Nanobody mutations against a Deinococcus YlxR domain-containing protein

Target, a YlxR domain-containing protein from Deinococcus: MPLPTPTHVPERTCVACRRKRPQGELLRLTPQGQGWVVQQRNRTGRGLYVCADSPACWQEKPLRRAFRAQAGVVSALLQTHPTP

Starting nanobody, numbered sequentially along the chain: QVQLVESGGGLVQPGGSLRLSCAASGFEEESSGTNWYRQVPGQGLEWVTSIRKYDDWVYADSVKGRFTVSRDNPKSTVSLQMNSLKPEDTGVYYCMAFESRGKQRNHWGQGTQVTVSS

Here is the predicted structure of the unmutated complex.
């Protein structure tokens, strides 16, 4: 296999399903104002992670533990952010 | 190359059952999972259920206890057993899968009509 594999990709835990995955397989959410944004570029600061390829993880119920009252807004945000 | 084809839709009376299938082909590697959505008349797409790469089953509350998703064999075929159907389950059902190899492409089937009506 001549292609390089990622050797130093950090793993993070999806807050919805709690599976630990390489960071590239997750969407990163950071607070902005009184809401949340999907931040695809790795910038300073901390974020919460949700599987990028799992619509089940974008539903309101599994998001409630991490986002509480904002789970509905985060769910709507995630469902409008799928990669075409 | 990648193709998803749904089948098994039809007309059924309330309380009845249908079994949908999603046949996948053309993937170079196994996808990360198979997801079922539906387009209910007058509404946008609604997520229904998923079976993920590690046989992790998840259902929307509106279908939990009535629908069961499963793999039919080691081939890339996923089934959706729908029991106790209600008129509000009427819609076009699509399967969707993500490619797992860093390409950020999702693949949709063309859909199969489910009509629940007396």
């Amino acid at each position: 296999m001549p292609l390089p594999t990622p050797t130093h990709v950090p793993e993070r835990t999806c807050v919805a399903c709690r599976r630990k995955r390489p960071q590239g397989e997750l969407l990163r959410l950071t607070p902005q104002g009184q809401g949340w944004v999907v931040q695809q570029r790795n910038r300073t600061g901390r974020g919460l992670y949700v599987c990028a390829d799992s619509p089940a993880c974008w539903q309101e119920k599994p998001l409630r533990r991490a986002f509480r009252a904002q789970a509905g807004v985060v769910s709507a945000l995630l469902q409008t952010h799928p990669t075409p | 190359q990648v193709q998803l084809v749904e089948s098994g839709g039809g007309l059924v009376q309330p309380g009845g059952s249908l079994r949908l299938s999603c046949a996948a082909s053309g993937f170079e590697e196994e996808s990360s999972g198979t997801n079922w959505y539906r387009q209910v008349p007058g509404q946008g797409l609604e997520w229904v259920t998923s079976i993920r790469k590690y046989d992790d089953w998840v259902y929307a509350d509106s279908v939990k206890g009535r629908f069961t998703v499963s793999r039919d064999n080691p081939k890339s075929t996923v089934s959706l057993q729908m029991n106790s159907l209600k008129p509000e389950d009427t819609g076009v059902y699509y399967c969707m899968a993500f490619e797992s190899r860093g390409k950020q492409r999702n693949h949709w089937g063309q859909g199969t009509q489910v009509t629940v009506s007396s």

All structures and changes in binding described here are predicted by computation, not measured.

Mutant 1. Asn106Phe, in the binder's CDR3, decreases predicted affinity relative to the starting design. The asparagine only grazes target Thr83 and Pro84. With phenylalanine the complex cannot be modelled reliably, so the ring's contacts are unknown.

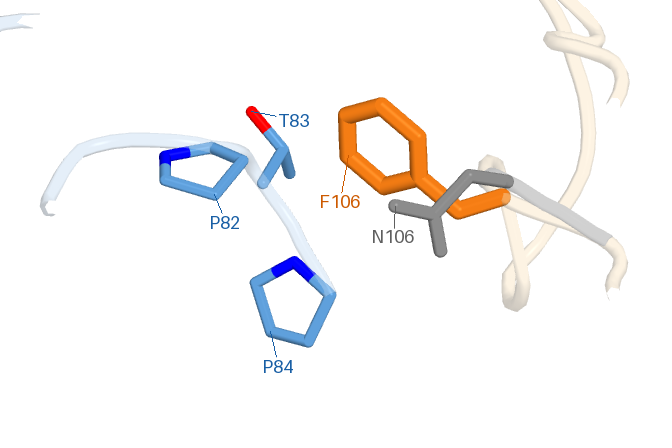
Asn106Phe overlaid on the earlier pose near target Pro82, Thr83 and Pro84, with the old side chain gray, the new one orange and target residues blue. In every panel, a dashed line is a polar contact in that particular model; the text goes by what most predictions agree on, which may be fewer bonds.

Mutant 2. Pairing Ser50Leu in CDR2 with Phe98Ile in CDR3 also decreases predicted affinity. Ser50 lies lightly against target Ala56, while Phe98 rests on target Asp53, Pro55 and Trp58. The mutant's placement is uncertain, and either mutation could be responsible.

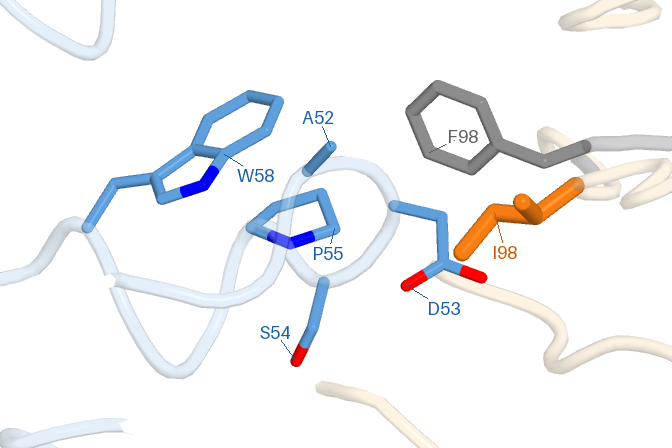
Phe98Ile overlaid on the earlier pose near target Asp53, Pro55 and Trp58.

Mutant 3. With Arg52Asp in CDR2 and Gln104Ile in CDR3, predicted affinity decreases. Arg52 contacts target Cys17 and hydrogen-bonds to target Ser54, but sits near the like-charged target Arg19. Gln104 just reaches target Thr83 and Pro84. An acid at 52 could relieve the repulsion, yet no dependable binding mode emerges. The starting design remains the running best.

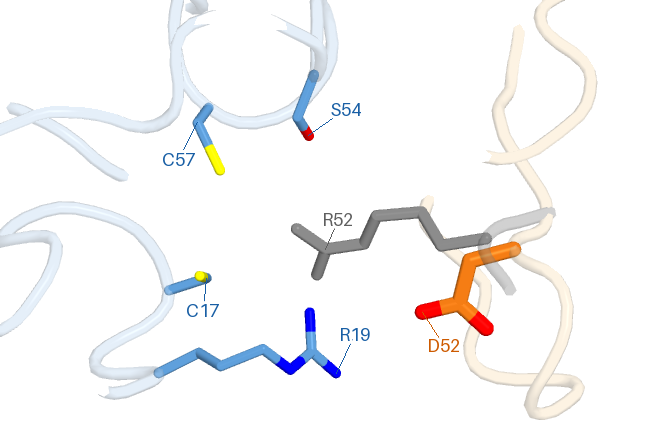
Arg52Asp overlaid on the earlier pose near target Cys17, Arg19 and Ser54.

Mutant 4. Ser32Gly in CDR1 and Phe98Val in CDR3 together increase predicted affinity greatly. Gly32 gives up the serine's hydrogen bond to target Asp53, and Val98 keeps contact with target Asp53 and Pro55 but loses Trp58. The binder also shifts on the target. Lost contacts do not explain a gain, though smaller side chains may let it settle into a better position. Both mutations enter the running best.

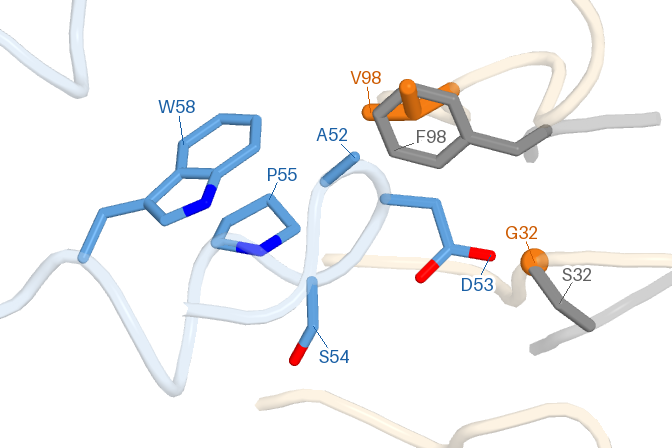
Phe98Val and Ser32Gly with target Asp53, Pro55 and Trp58.

Mutant 5. Predicted affinity decreases sharply with Asn106Glu in CDR3. In the running best, Asn106 skims target Trp58. Glutamate does the same, and the binder's position changes. The contacts offer no clear explanation, although a charge may be poorly suited to this aromatic neighbour.

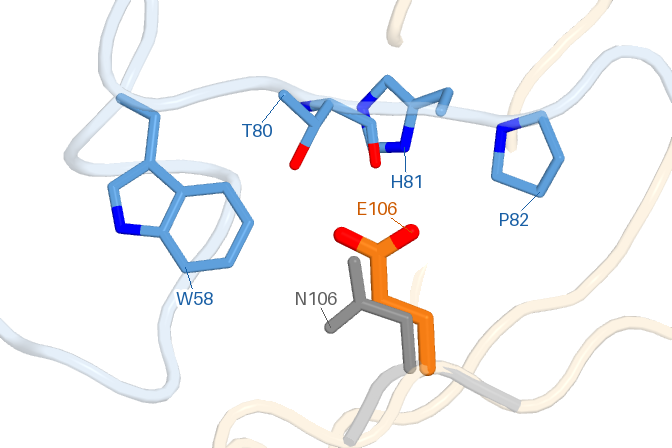
Asn106Glu with target Trp58, His81 and Pro82.

Mutant 6. Two CDR2 mutations, Ser50Asp and Arg52Lys, bring a large decrease in predicted affinity. The first puts a charge where serine brushes the nonpolar target Ala56. The second keeps the positive charge but changes the side chain that lies against target Cys17. No reliable arrangement is found, and their effects cannot be separated.

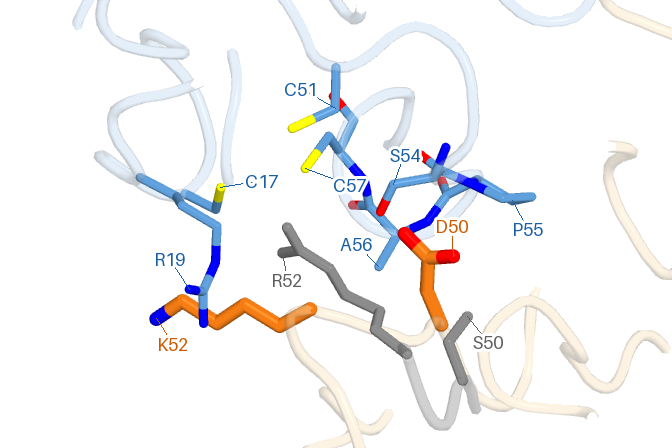
Arg52Lys and Ser50Asp overlaid on the earlier pose near target Cys17, Arg19 and Ala56.

Mutant 7. Gly32Ser in CDR1, combined with Ser50Gly in CDR2, decreases predicted affinity steeply. This restores the original serine near target Asp53 and removes the side chain beside target Ala56. The docking becomes uncertain. The result fits a preference for glycine at 32, but losing Ser50 could equally account for it.

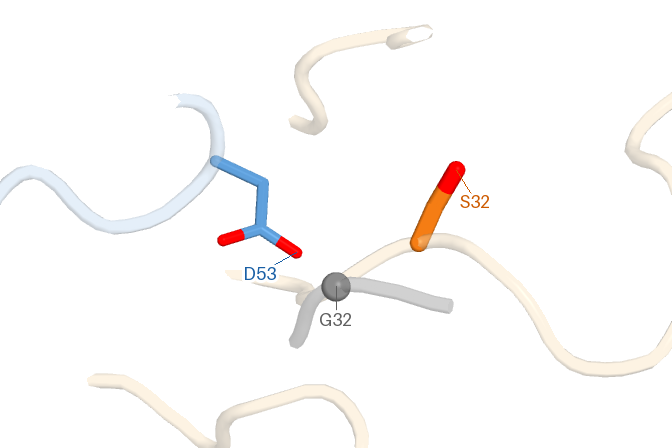
Gly32Ser with target Asp53.

Mutant 8. Asn35Thr, in CDR1, is enough to cause a large decrease in predicted affinity. Asn35 sits against target Pro55, and with threonine the binder has no well-defined placement. Threonine is similar in size but branches closer to the backbone and lacks the amide, which suggests that this site needs a particular shape or polar group.

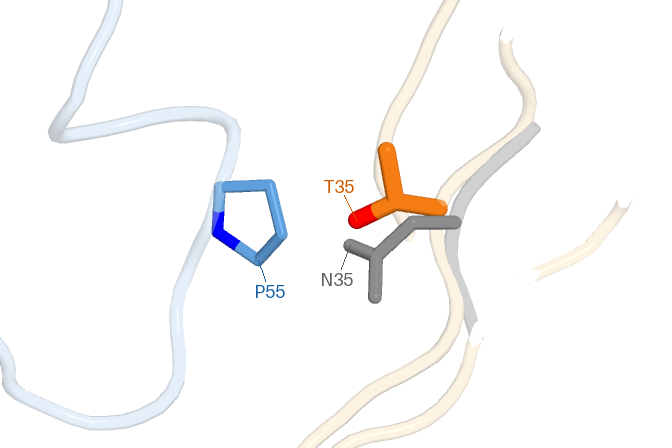
Asn35Thr overlaid on the earlier pose near target Pro55.

Mutant 9. Predicted affinity decreases when Gly32Glu in CDR1 joins Tyr54His in CDR2. Glu32 forms salt bridges with target Arg19 and Arg21, but also presses against the like-charged target Asp53. His54 loses the tyrosine's contact with Arg19, and binder Asp56 loses its salt bridge to the same arginine. The new charge pairs apparently fail to cover these costs.

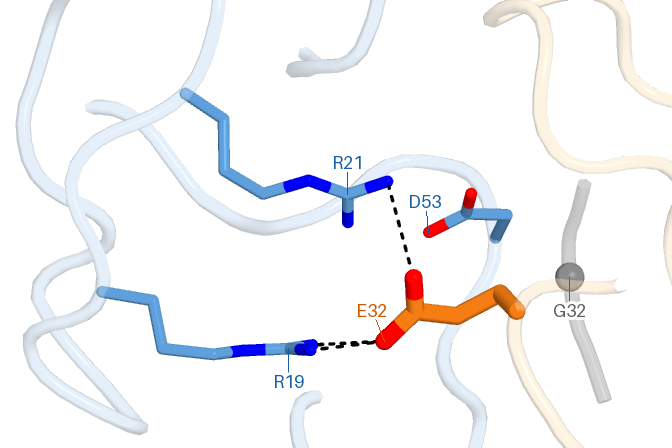
Gly32Glu with target Arg19, Arg21 and Asp53.

Mutant 10. Tyr54Glu in CDR2 decreases predicted affinity. The tyrosine's packing against target Arg19 gives way to a salt bridge with it. An arginine offers a flat surface as well as a charge, and here an aromatic ring seems the better partner, perhaps because binder Asp56 already supplies an opposing charge.

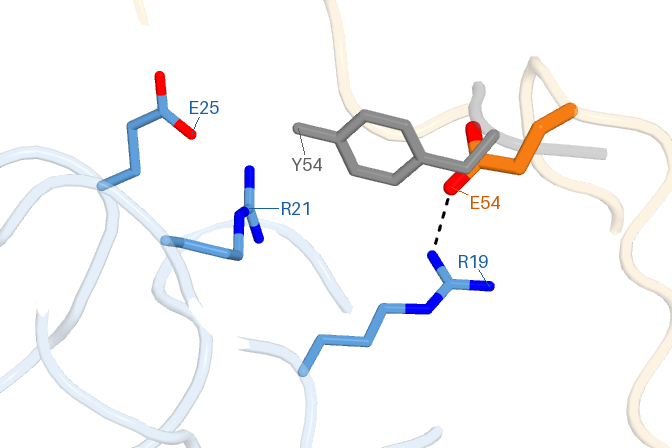
Tyr54Glu with target Arg19, Arg21 and Glu25.

Mutant 11. A large decrease in predicted affinity follows Asn35Leu in CDR1 with Ser50Ile in CDR2. These replace small polar residues beside target Pro55 and Ala56 with hydrophobic ones. That looks like a reasonable chemical match, but no trustworthy model of the complex results. Crowding or the loss of a polar group may be the cause.

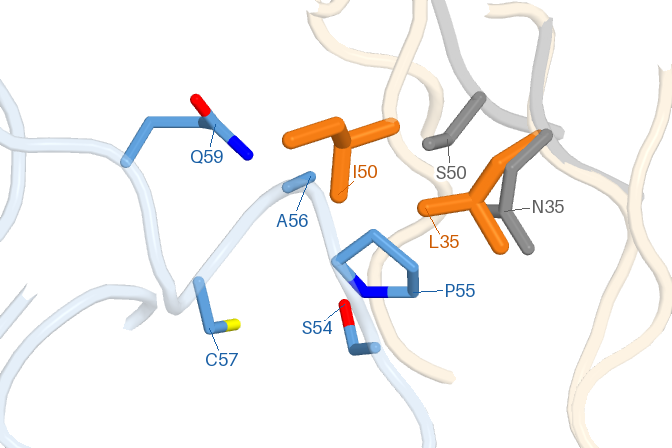
Ser50Ile and Asn35Leu overlaid on the earlier pose near target Pro55 and Ala56.

Mutant 12. With Tyr54Leu in CDR2, predicted affinity decreases. Tyrosine lies against target Arg19, whereas leucine makes no lasting contact with the target. Hydrophobicity alone appears insufficient without the reach and flat face of a large ring.

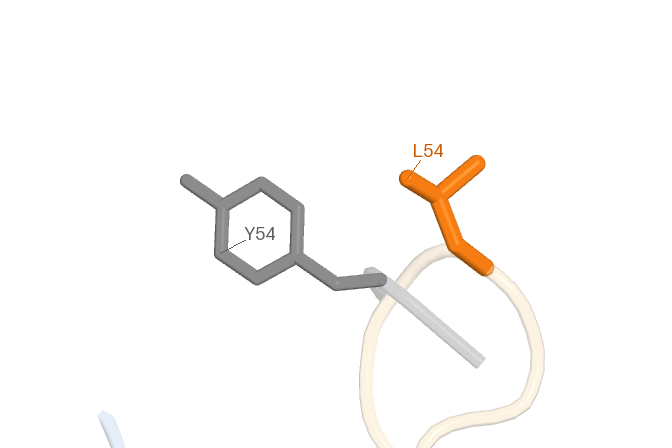
Tyr54Leu with the old binder overlaid on the new pose and no target residue close enough to draw.

Mutant 13. Arg52Glu in CDR2 decreases predicted affinity greatly. The reversed charge might be expected to suit target Arg19, but the complex can no longer be placed with confidence. Aspartate and lysine also fared poorly here, though alongside other mutations. Arginine's shape, including its contact with target Cys17, may matter more than the nearby like charge.

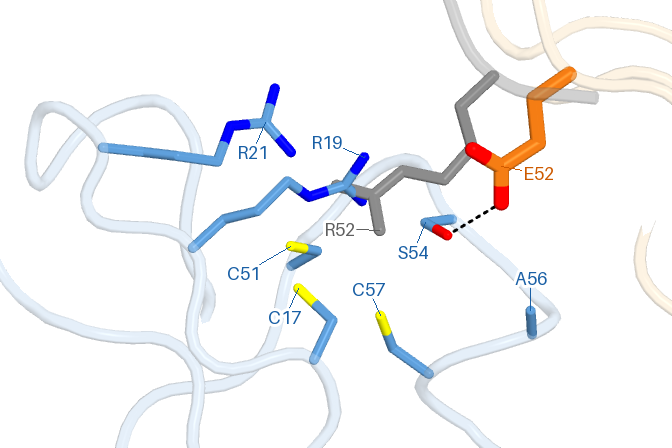
Arg52Glu with target Cys17, Arg19 and Arg21.

Mutant 14. Ser50Thr and Asp56Tyr, both in CDR2, decrease predicted affinity. Thr50 fits more closely against target Ala56 and hydrogen-bonds to its backbone. Tyr56 contacts target Cys17 and Arg19, and binder Arg52 gains contact with target Ser54. However, the salt bridge from position 56 to Arg19 disappears, as does binder Tyr54's contact with that arginine. These losses probably outweigh the additions, and mutant 4 remains the running best.

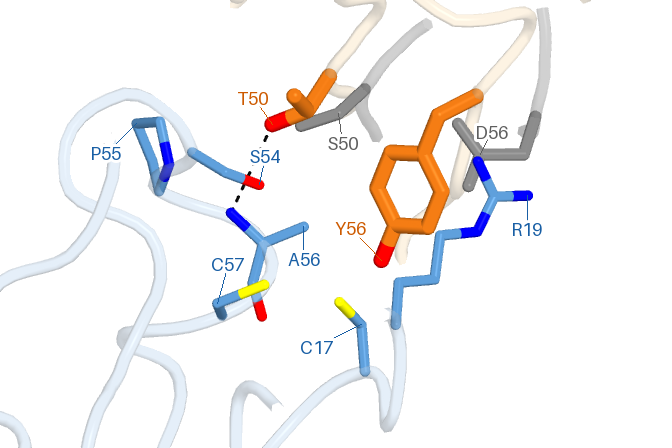
Asp56Tyr and Ser50Thr with target Cys17, Arg19 and Ala56.

Mutant 15. Tyr54Trp in CDR2 produces a large increase in predicted affinity. Tyrosine contacts target Arg19, while tryptophan spans both Arg19 and Arg21. Its broad, electron-rich ring system suits positively charged arginines, which plausibly explains why it outperforms tyrosine when glutamate and leucine do not. Trp54 joins the running best.

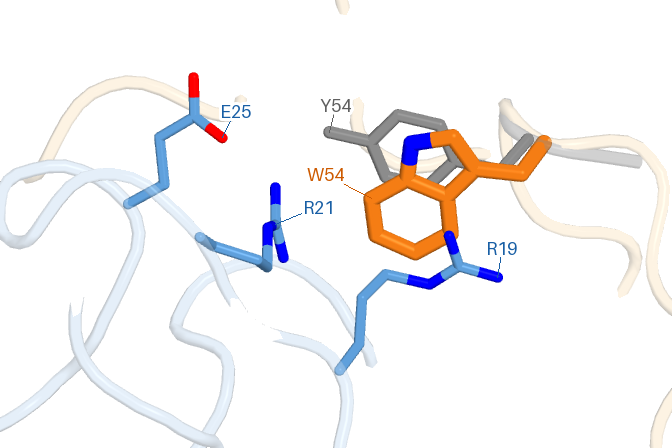
Tyr54Trp with target Arg19, Arg21 and Glu25.

Mutant 16. Predicted affinity increases with Ser100Val and Asn106Phe, both in CDR3. Val100 gives up the serine's hydrogen bond to target Asp53 but lies against both Asp53 and target Ala52. Asn106 only brushed target Thr83, whereas Phe106 nestles against target Trp58, His81 and Pro82, ring-bearing residues that suit an aromatic partner. Elsewhere, binder Leu45 and Tyr94 gain contacts with target Thr83 and Pro84 respectively, and binder Arg105 hydrogen-bonds to the backbone of target Ala52. Both mutations are kept, and neither can take sole credit. Asn106Phe alone was unfavorable in mutant 1, so its effect may depend on Val100 or the earlier mutations.

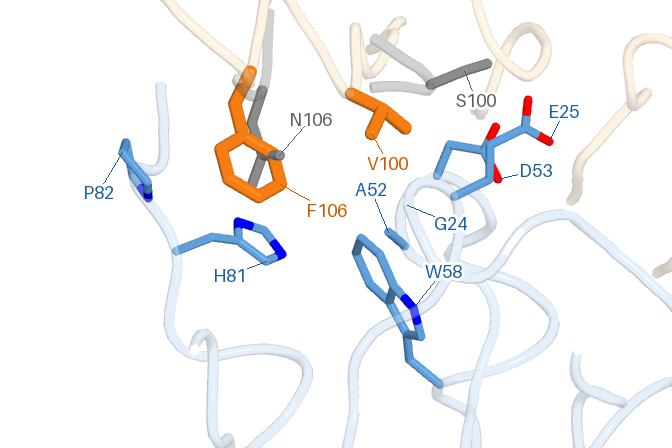
Ser100Val and Asn106Phe with target Ala52, Asp53, Trp58, His81 and Pro82.

The best design overall is mutant 16, which carries Ser32Gly, Tyr54Trp, Phe98Val, Ser100Val and Asn106Phe. Its interface is modelled with confidence, and its predicted affinity is far above that of the starting design.

Final nanobody: QVQLVESGGGLVQPGGSLRLSCAASGFEEESGGTNWYRQVPGQGLEWVTSIRKWDDWVYADSVKGRFTVSRDNPKSTVSLQMNSLKPEDTGVYYCMAVEVRGKQRFHWGQGTQVTVSS

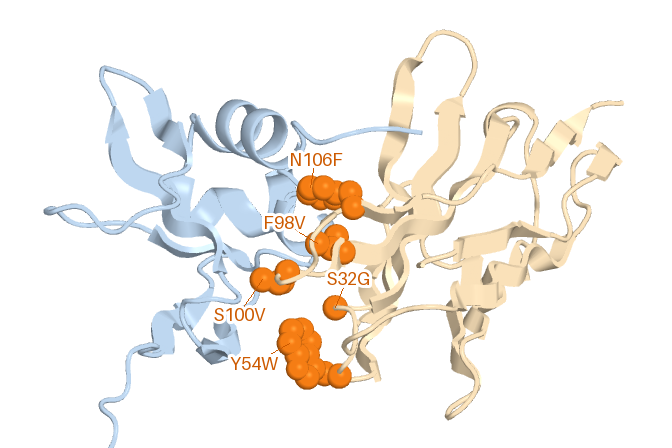
The whole final complex, with the target pale blue, the binder pale orange and the side chains that differ from the start as orange spheres.

The predictions favor a binder that covers three parts of this target. At target Arg19 and Arg21, they favor a large aromatic residue at binder position 54, tryptophan above all, with Asp56 providing a salt bridge to Arg19. Along target Ala52 to Ala56, they favor compact side chains, with valines at binder positions 98 and 100 and glycine at 32, each introduced as part of a pair. Binder Asn35 and Tyr37 meet target Pro55, binder Trp47 and Val58 meet target Ala56, and binder Asp61 pairs with nearby target Lys61. At target Trp58 and the tail from His81 to Pro84, they favor aromatic and hydrophobic residues: Phe106 in the final design's setting, supported by framework Leu45, Tyr94 and Trp108.

The predictions disfavor glutamate at binder positions 52, 54 and 106, leucine at 54 and threonine at 35. They also support keeping Arg52, although it is not among the final contacts, and Ser50, although that was only ever changed in pairs. No mutant that adds an acid near the target's arginines improves predicted affinity, so this positive patch appears better served by a broad aromatic ring beside the existing salt bridge.